Side-chain replacements in a nanobody against a TetR-family regulator

The binder covers a largely helical surface, along with its adjoining loops, on a TetR-family transcriptional regulator from Parvibaculaceae. It is a nanobody (VHH) of 121 residues. All structures and binding effects described here are computed, and none is measured.

Target: MTPPATAPAKAVATATRAGTPKARAPEAKQARAEALLQAAEAALVDASYHDITMLEIAKRAGLAKGTVYLYYPSKEALFLAVLMHKLDACFVAIDEGLKGDRQSADHIAKVLTGALLGPHALLSLLSLLFSQLEPGAGIDALVDFKRKLSARISDIGSTIEHSGGLKEGEGATLITRACALAIGLQQFASPPPDVIAELAIRAPELKKQPMNVEAELTDTLSDIIKARMSA

Starting binder: QVQLVESGGGLVQAGDSLRLSCAASGLTISTYAMGWFRQAPGREREFVASILTLGITYYGTDSVKGRFAISRDNAKNTMYLQMNSLKPEDTAVYYCAASRSAANRGSYDYWGQGTQVTVSS

Predicted starting complex, target first:
């Protein structure tokens, strides 16, 4: 939905200029909400969730700070919406990677791994879901998120089941396990930088090879899928 | 002293191809999750593609799928972005980035300076 190509303007040169008419009803509100989502997503390219402020997001979107709160009541609500957009893209990637008839367990595992680990910032937001995003988002945003997620998990679960010849319900279970495993593996692979630095000084003999999250996730998912195919 | 240097950008016509390179020094690219980002004038930087340590690839938007291909040459310690069927909307500065964690944690640890790609109609 786009505004008219031209907008009538009758303006003092300093007060108003001819430009796109402001969309008034749901279209204007949707466009600003989407601009805020895009600004928030872009901010994650430059900084971690914890360092981003609603003021910065407003500036990126070209809006006053207070205006942001008309669209998203909290930082948590905004980033819950960002997480839903990233999860939807993740699910689209899984659908696309599992097109066609039966796929091998290794292929399914690689598709799931790529969809979870490849997108920028998906896993970091997902790891904050229960500890920060849900508690801070407000009930309306939380209910909307959970409804959308439940529907998408059901759909992608069916895709996985058809692709792997798995039993009903096993696809949704597999996605849930994959998310939990990815989050846990990431934490094991990424100790806080201050801890790493202090250990290098105080106890260099405890330094060990970082865990390869991609390999561990892929291998574990492949093993799980193979076991279900054989059952 | 990690350094990522992009090259291969330039001015091309719509429908042309370009191959971008990201030469890395101070890190071994096969042990990092590597990615390409782009930023068009007046727009936010956006994710384009990533290649993980085992070679698993992921593409950020439908507009680049089937036209762009990310790859790497571990012997040359270089990542590539093959861009085919270029469109004016692909005009942007393209950046490469590296993350120590294969589980993309929401920020990349190292960034290149960018290379300009301009696609004229």

Numbering runs sequentially along each chain and follows no antibody scheme. At the start, the binder's framework rests against target V45 and H120 and forms a salt bridge with R60. CDR2 lies along the target's K110 to P119 stretch and reaches E214 and A215, while CDR3 meets H120, L123, Q186 and S190. Each candidate carries replacements in the binder and is compared with the template, the best design up to that point.

Candidate 1. In silico, Y58L with R105Y should sharply lower affinity for the target. In the template, Y58 of CDR2 lies against target A93, A115, G118 and P119, and R105 of CDR3 rests on Q186 and S190. The candidate has no reliable pose, so its contacts are unknown. Small residues and exposed backbone suit a flat ring, which leucine may imitate poorly, but either replacement could be responsible. Neither is kept.

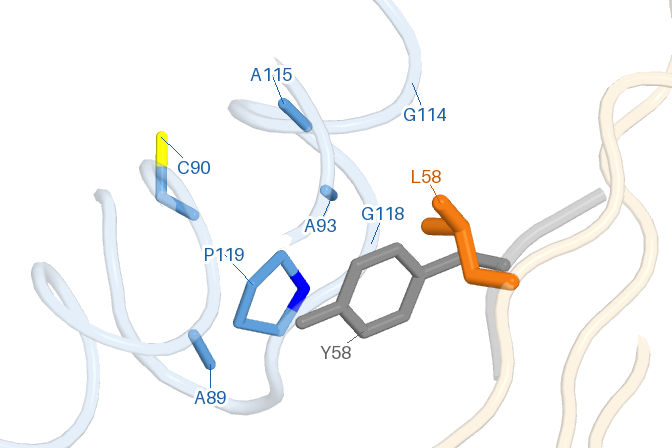
Y58L near target A93, A115, G118 and P119, with the old side chain in gray, the new one in orange and target residues in blue. Each close-up shows one of several predicted models, with close polar atoms joined by dashes; only those that persist from model to model count as bonds in the text.

Candidate 2. The modeled complex suggests that L54D with S101G greatly loosens binding. L54 of CDR2 packs against target E214 and A215 and hydrogen-bonds to E214 through its backbone, whereas S101 of CDR3 only grazes S190. No dependable pose emerges. Aspartate would put a negative charge beside a glutamate, a plausible penalty, and glycine may make CDR3 more flexible. The template stands.

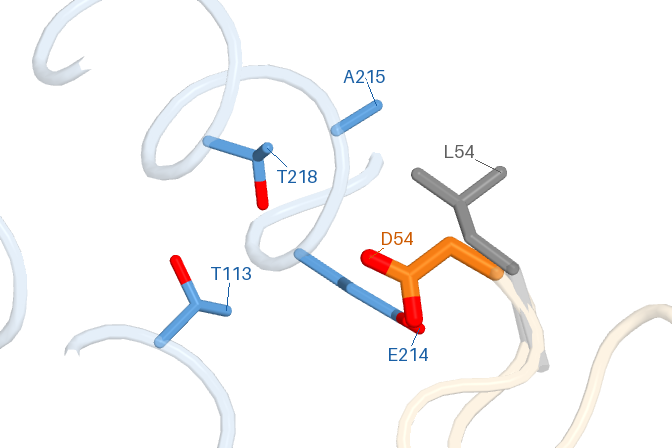
L54D, overlaid on the template's pose, near target E214, A215 and T218.

Candidate 3. Our model suggests that L54N with N104M strongly hinders recognition of the target. N104 of CDR3 hydrogen-bonds to the backbone of target P119 and leans on H120, and methionine has no amide to make such a bond. Asparagine at 54 is uncharged but still gives up leucine's nonpolar surface. The candidate cannot be placed with confidence, and both replacements are dropped.

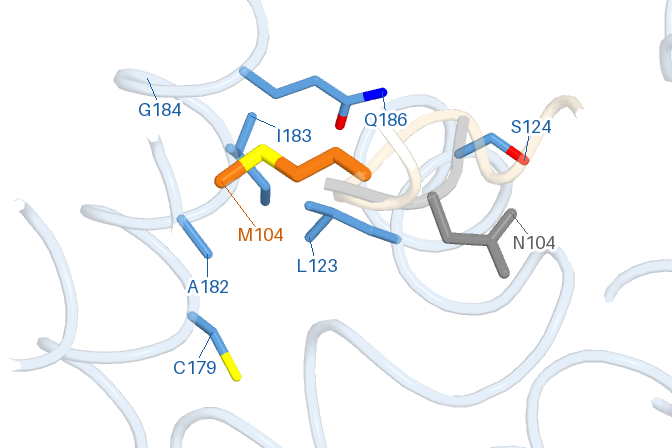
N104M, overlaid on the template's pose, near target L123, S124 and Q186.

Candidate 4. In silico, L54H with Y108L should reduce affinity substantially. Histidine brings a polar ring to the spot where leucine meets target E214 and A215, and Y108L removes a CDR3 ring that rests on target H120. The pose is too uncertain to show which change matters. The starting design remains the template.

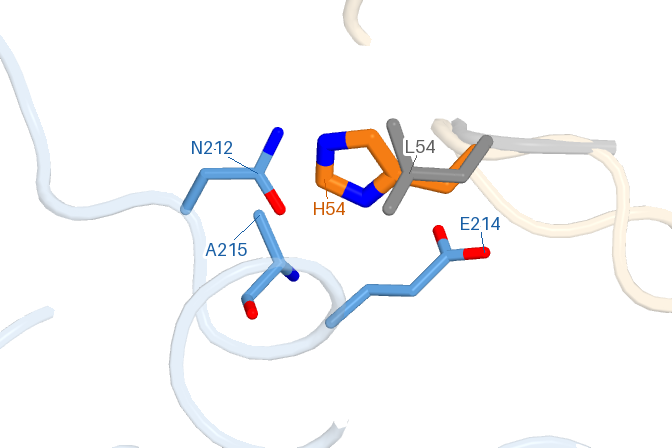
L54H, overlaid on the template's pose, near target N212, E214 and A215.

Candidate 5. The modeled complex suggests that T53S with A103N leaves binding about the same. In CDR2, S53 keeps threonine's backbone and side-chain hydrogen bonds to target E214, so the methyl group appears dispensable. In CDR3, A103 packs against target L123 and Q186, while N103 only brushes Q186 and S190. That packing seems to be worth little. The template is unchanged.

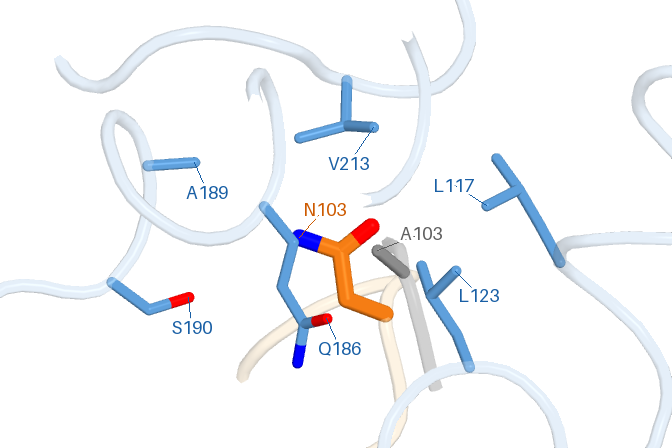
A103N near target L123, Q186 and S190.

Candidate 6. Our model suggests that A102P with A103G enhances recognition of the target. A102 lightly touches target L117 and E214, and P102 is just as lightly engaged with L117 and Q186. G103 gives up alanine's packing and only skims L117. Binder N104 also loses its packing on H120, and R105 its packing on S190. The contacts do not explain the gain. Proline restricts the backbone and glycine permits unusual angles, so the pair may favor a suitable CDR3 turn. This candidate becomes the template.

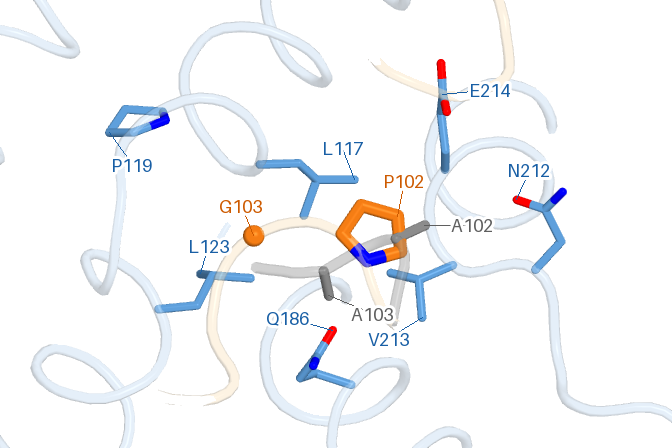
A102P and A103G near target L117, L123, Q186 and E214.

Candidate 7. In silico, T53K with S107L should raise affinity. K53 loses the side-chain hydrogen bond to target E214 but retains the backbone one. Its positive charge may complement the glutamate, although no salt bridge appears. In CDR3, S107 hardly reaches target V45 and H120, whereas the larger, nonpolar L107 settles against A47. Either change could supply the gain, and both are carried forward.

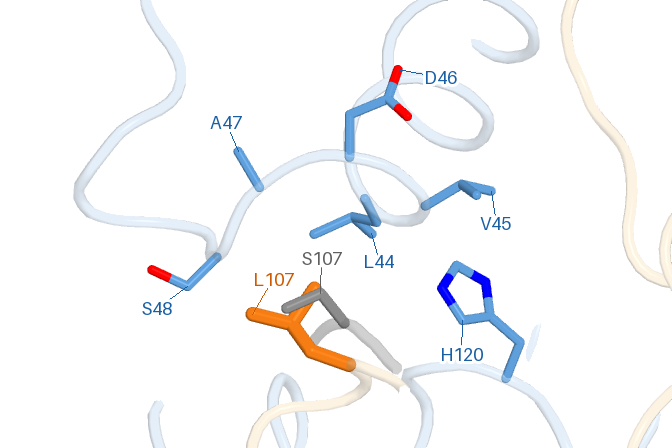
S107L near target V45, A47, S48 and H120.

Candidate 8. The modeled complex suggests that L54H with Y58W loosens binding considerably. Leucine's packing on target E214 and A215 is again exchanged for a polar ring. Tryptophan keeps position 58 aromatic but may be too wide for tyrosine's place over target A115, G118 and P119. No credible pose is found, and since L54H also figures in candidate 4, tryptophan cannot be singled out. Candidate 7 remains the template.

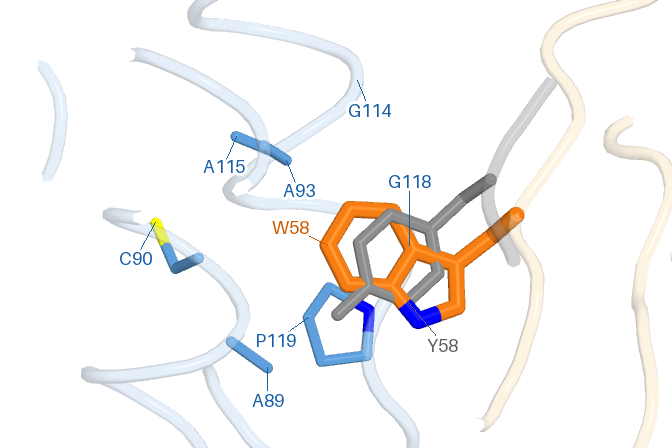
Y58W near target A93, A115, G118 and P119.

Candidate 9. Our model suggests that L54R with I56Y severely hinders recognition. I56 of CDR2 packs against target K110 and T113, where tyrosine would need more room. Arginine at 54 could in principle pair with target E214, but it is much longer and more polar than leucine. The binder finds no settled placement, and neither replacement is retained.

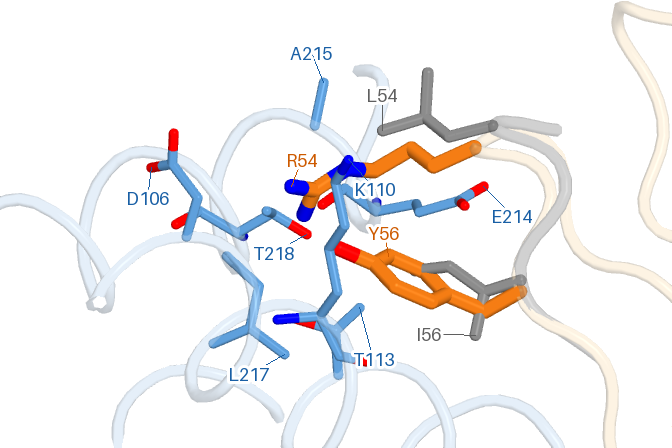
L54R and I56Y, overlaid on the template's pose, near target K110, T113, E214 and A215.

Candidate 10. In silico, L54R with Y58F should lower affinity by a wide margin. Phenylalanine keeps the ring that covers target A115, G118 and P119 and removes only the hydroxyl, yet the pose is again unreliable. So mild a change points suspicion toward R54, shared with candidate 9, though a role for the hydroxyl is not excluded. The template stays.

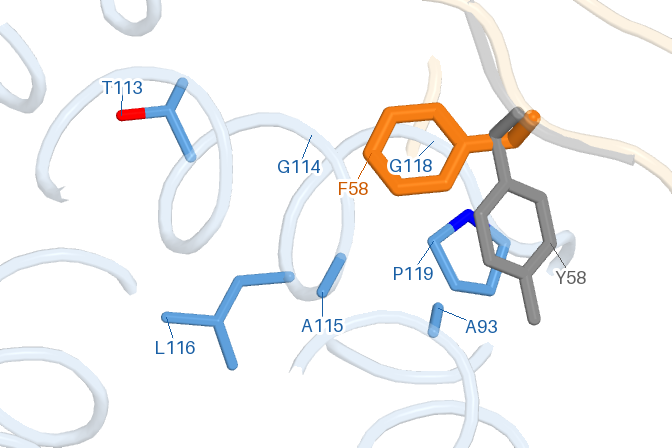
Y58F, overlaid on the template's pose, near target A115, G118 and P119.

Candidate 11. The modeled complex suggests that L52R, L54V and L107Y together loosen binding markedly. L52 of CDR2 packs against target L117 and E214, so arginine would bring a charge to a partly hydrophobic contact. Valine shortens the side chain at 54, and tyrosine enlarges the one resting on target A47. Without a trustworthy pose, these effects cannot be separated. All three are discarded.

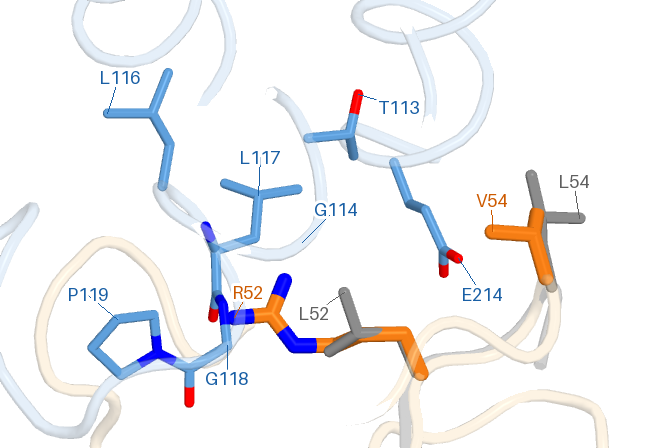
L52R and L54V, overlaid on the template's pose, near target T113, L117 and E214.

Candidate 12. Our model suggests that R100Y with S101L improves recognition. R100 of CDR3 has no lasting contact with the target, while Y100 packs against P210, a common pairing of aromatic ring and proline. S101 only brushes target Q186, A189 and S190, whereas L101 sits firmly on A189 and S190. The added nonpolar contact probably accounts for the gain, and the pair enters the template.

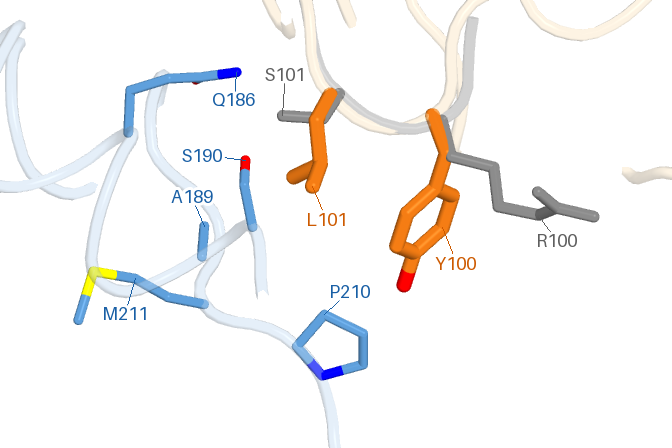
R100Y and S101L near target A189, S190 and P210.

Candidate 13. In silico, L101V with G103R should cut affinity steeply. Valine may fall short of target A189 and S190, which leucine reaches. G103 just touches target S124 and Q186, and arginine there could crowd the interface or disturb the turn after P102. The earlier tolerance of alanine and asparagine suggests that a smaller side chain can fit. No clear pose is available to test these ideas, and candidate 12 remains the template.

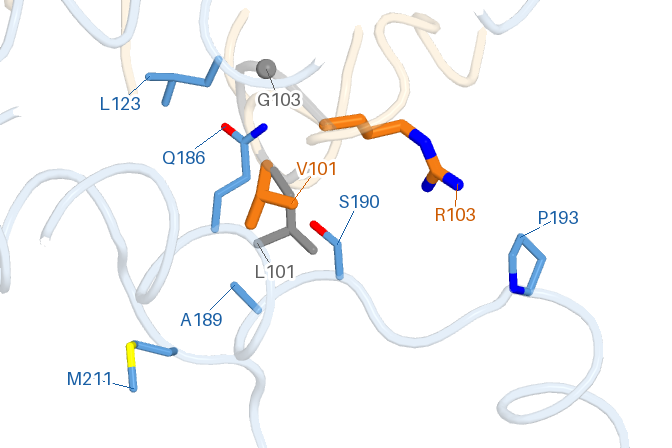
L101V and G103R near target L123, Q186, A189 and S190.

Candidate 14. The modeled complex suggests that L54I, S99Q and Y108I together tighten binding. I54 preserves leucine's backbone hydrogen bond to target E214 and its packing on E214 and A215. In CDR3, Y108 by now only grazes target H120, while I108 packs against it. Neither serine nor glutamine at 99 makes a steady contact. Elsewhere, binder K53 gains packing on E214, L107 on S48 and P102 on V213, though P102 loses a backbone hydrogen bond to Q186. The gain may come from this wider settling, and no single replacement can claim it. All three are kept.

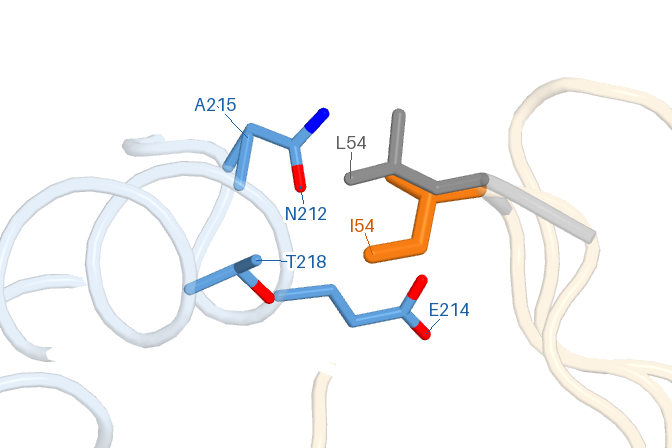
L54I near target N212, E214, A215 and T218.

Candidate 14 is the best design overall, with a confidently modeled interface and predicted binding far better than at the start. It carries T53K, L54I, S99Q, R100Y, S101L, A102P, A103G, S107L and Y108I.

Final binder: QVQLVESGGGLVQAGDSLRLSCAASGLTISTYAMGWFRQAPGREREFVASILKIGITYYGTDSVKGRFAISRDNAKNTMYLQMNSLKPEDTAVYYCAAQYLPGNRGLIDYWGQGTQVTVSS

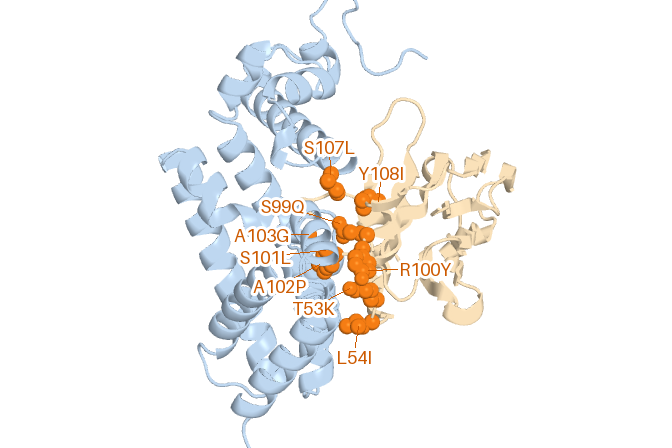
The final complex, with the target in pale blue, the binder in pale orange and side chains that differ from the start as orange spheres.

For this target, the predictions favor a CDR2 that keeps its nonpolar packing. Binder position 54 appears to need leucine or isoleucine against target E214 and A215, with the backbones of 53 and 54 bonded to E214. Every candidate with a charged, polar or shorter residue at 54 fares far worse, though always alongside other replacements. With the same caveat, L52 on target L117, I56 on K110 and T113, and Y58 over A115, G118 and P119 are best left alone. Position 53 accepts threonine, serine or lysine.

In CDR3, the predictions favor hydrophobic side chains that reach the target: tyrosine at 100 for P210, leucine at 101 for A189 and S190, leucine at 107 for A47 and S48, and isoleucine at 108 for H120. They also favor proline and glycine at 102 and 103, and disfavor shortening 101 while placing arginine at 103. The rest of the interface is never varied. Binder F37, F47 and W111 cover the patch formed by target V45 and H120, S50 bonds to the backbone of G118, and E44 and R45 form salt bridges with target R60 and D46, respectively, although E44 also lies near the like charge of D46.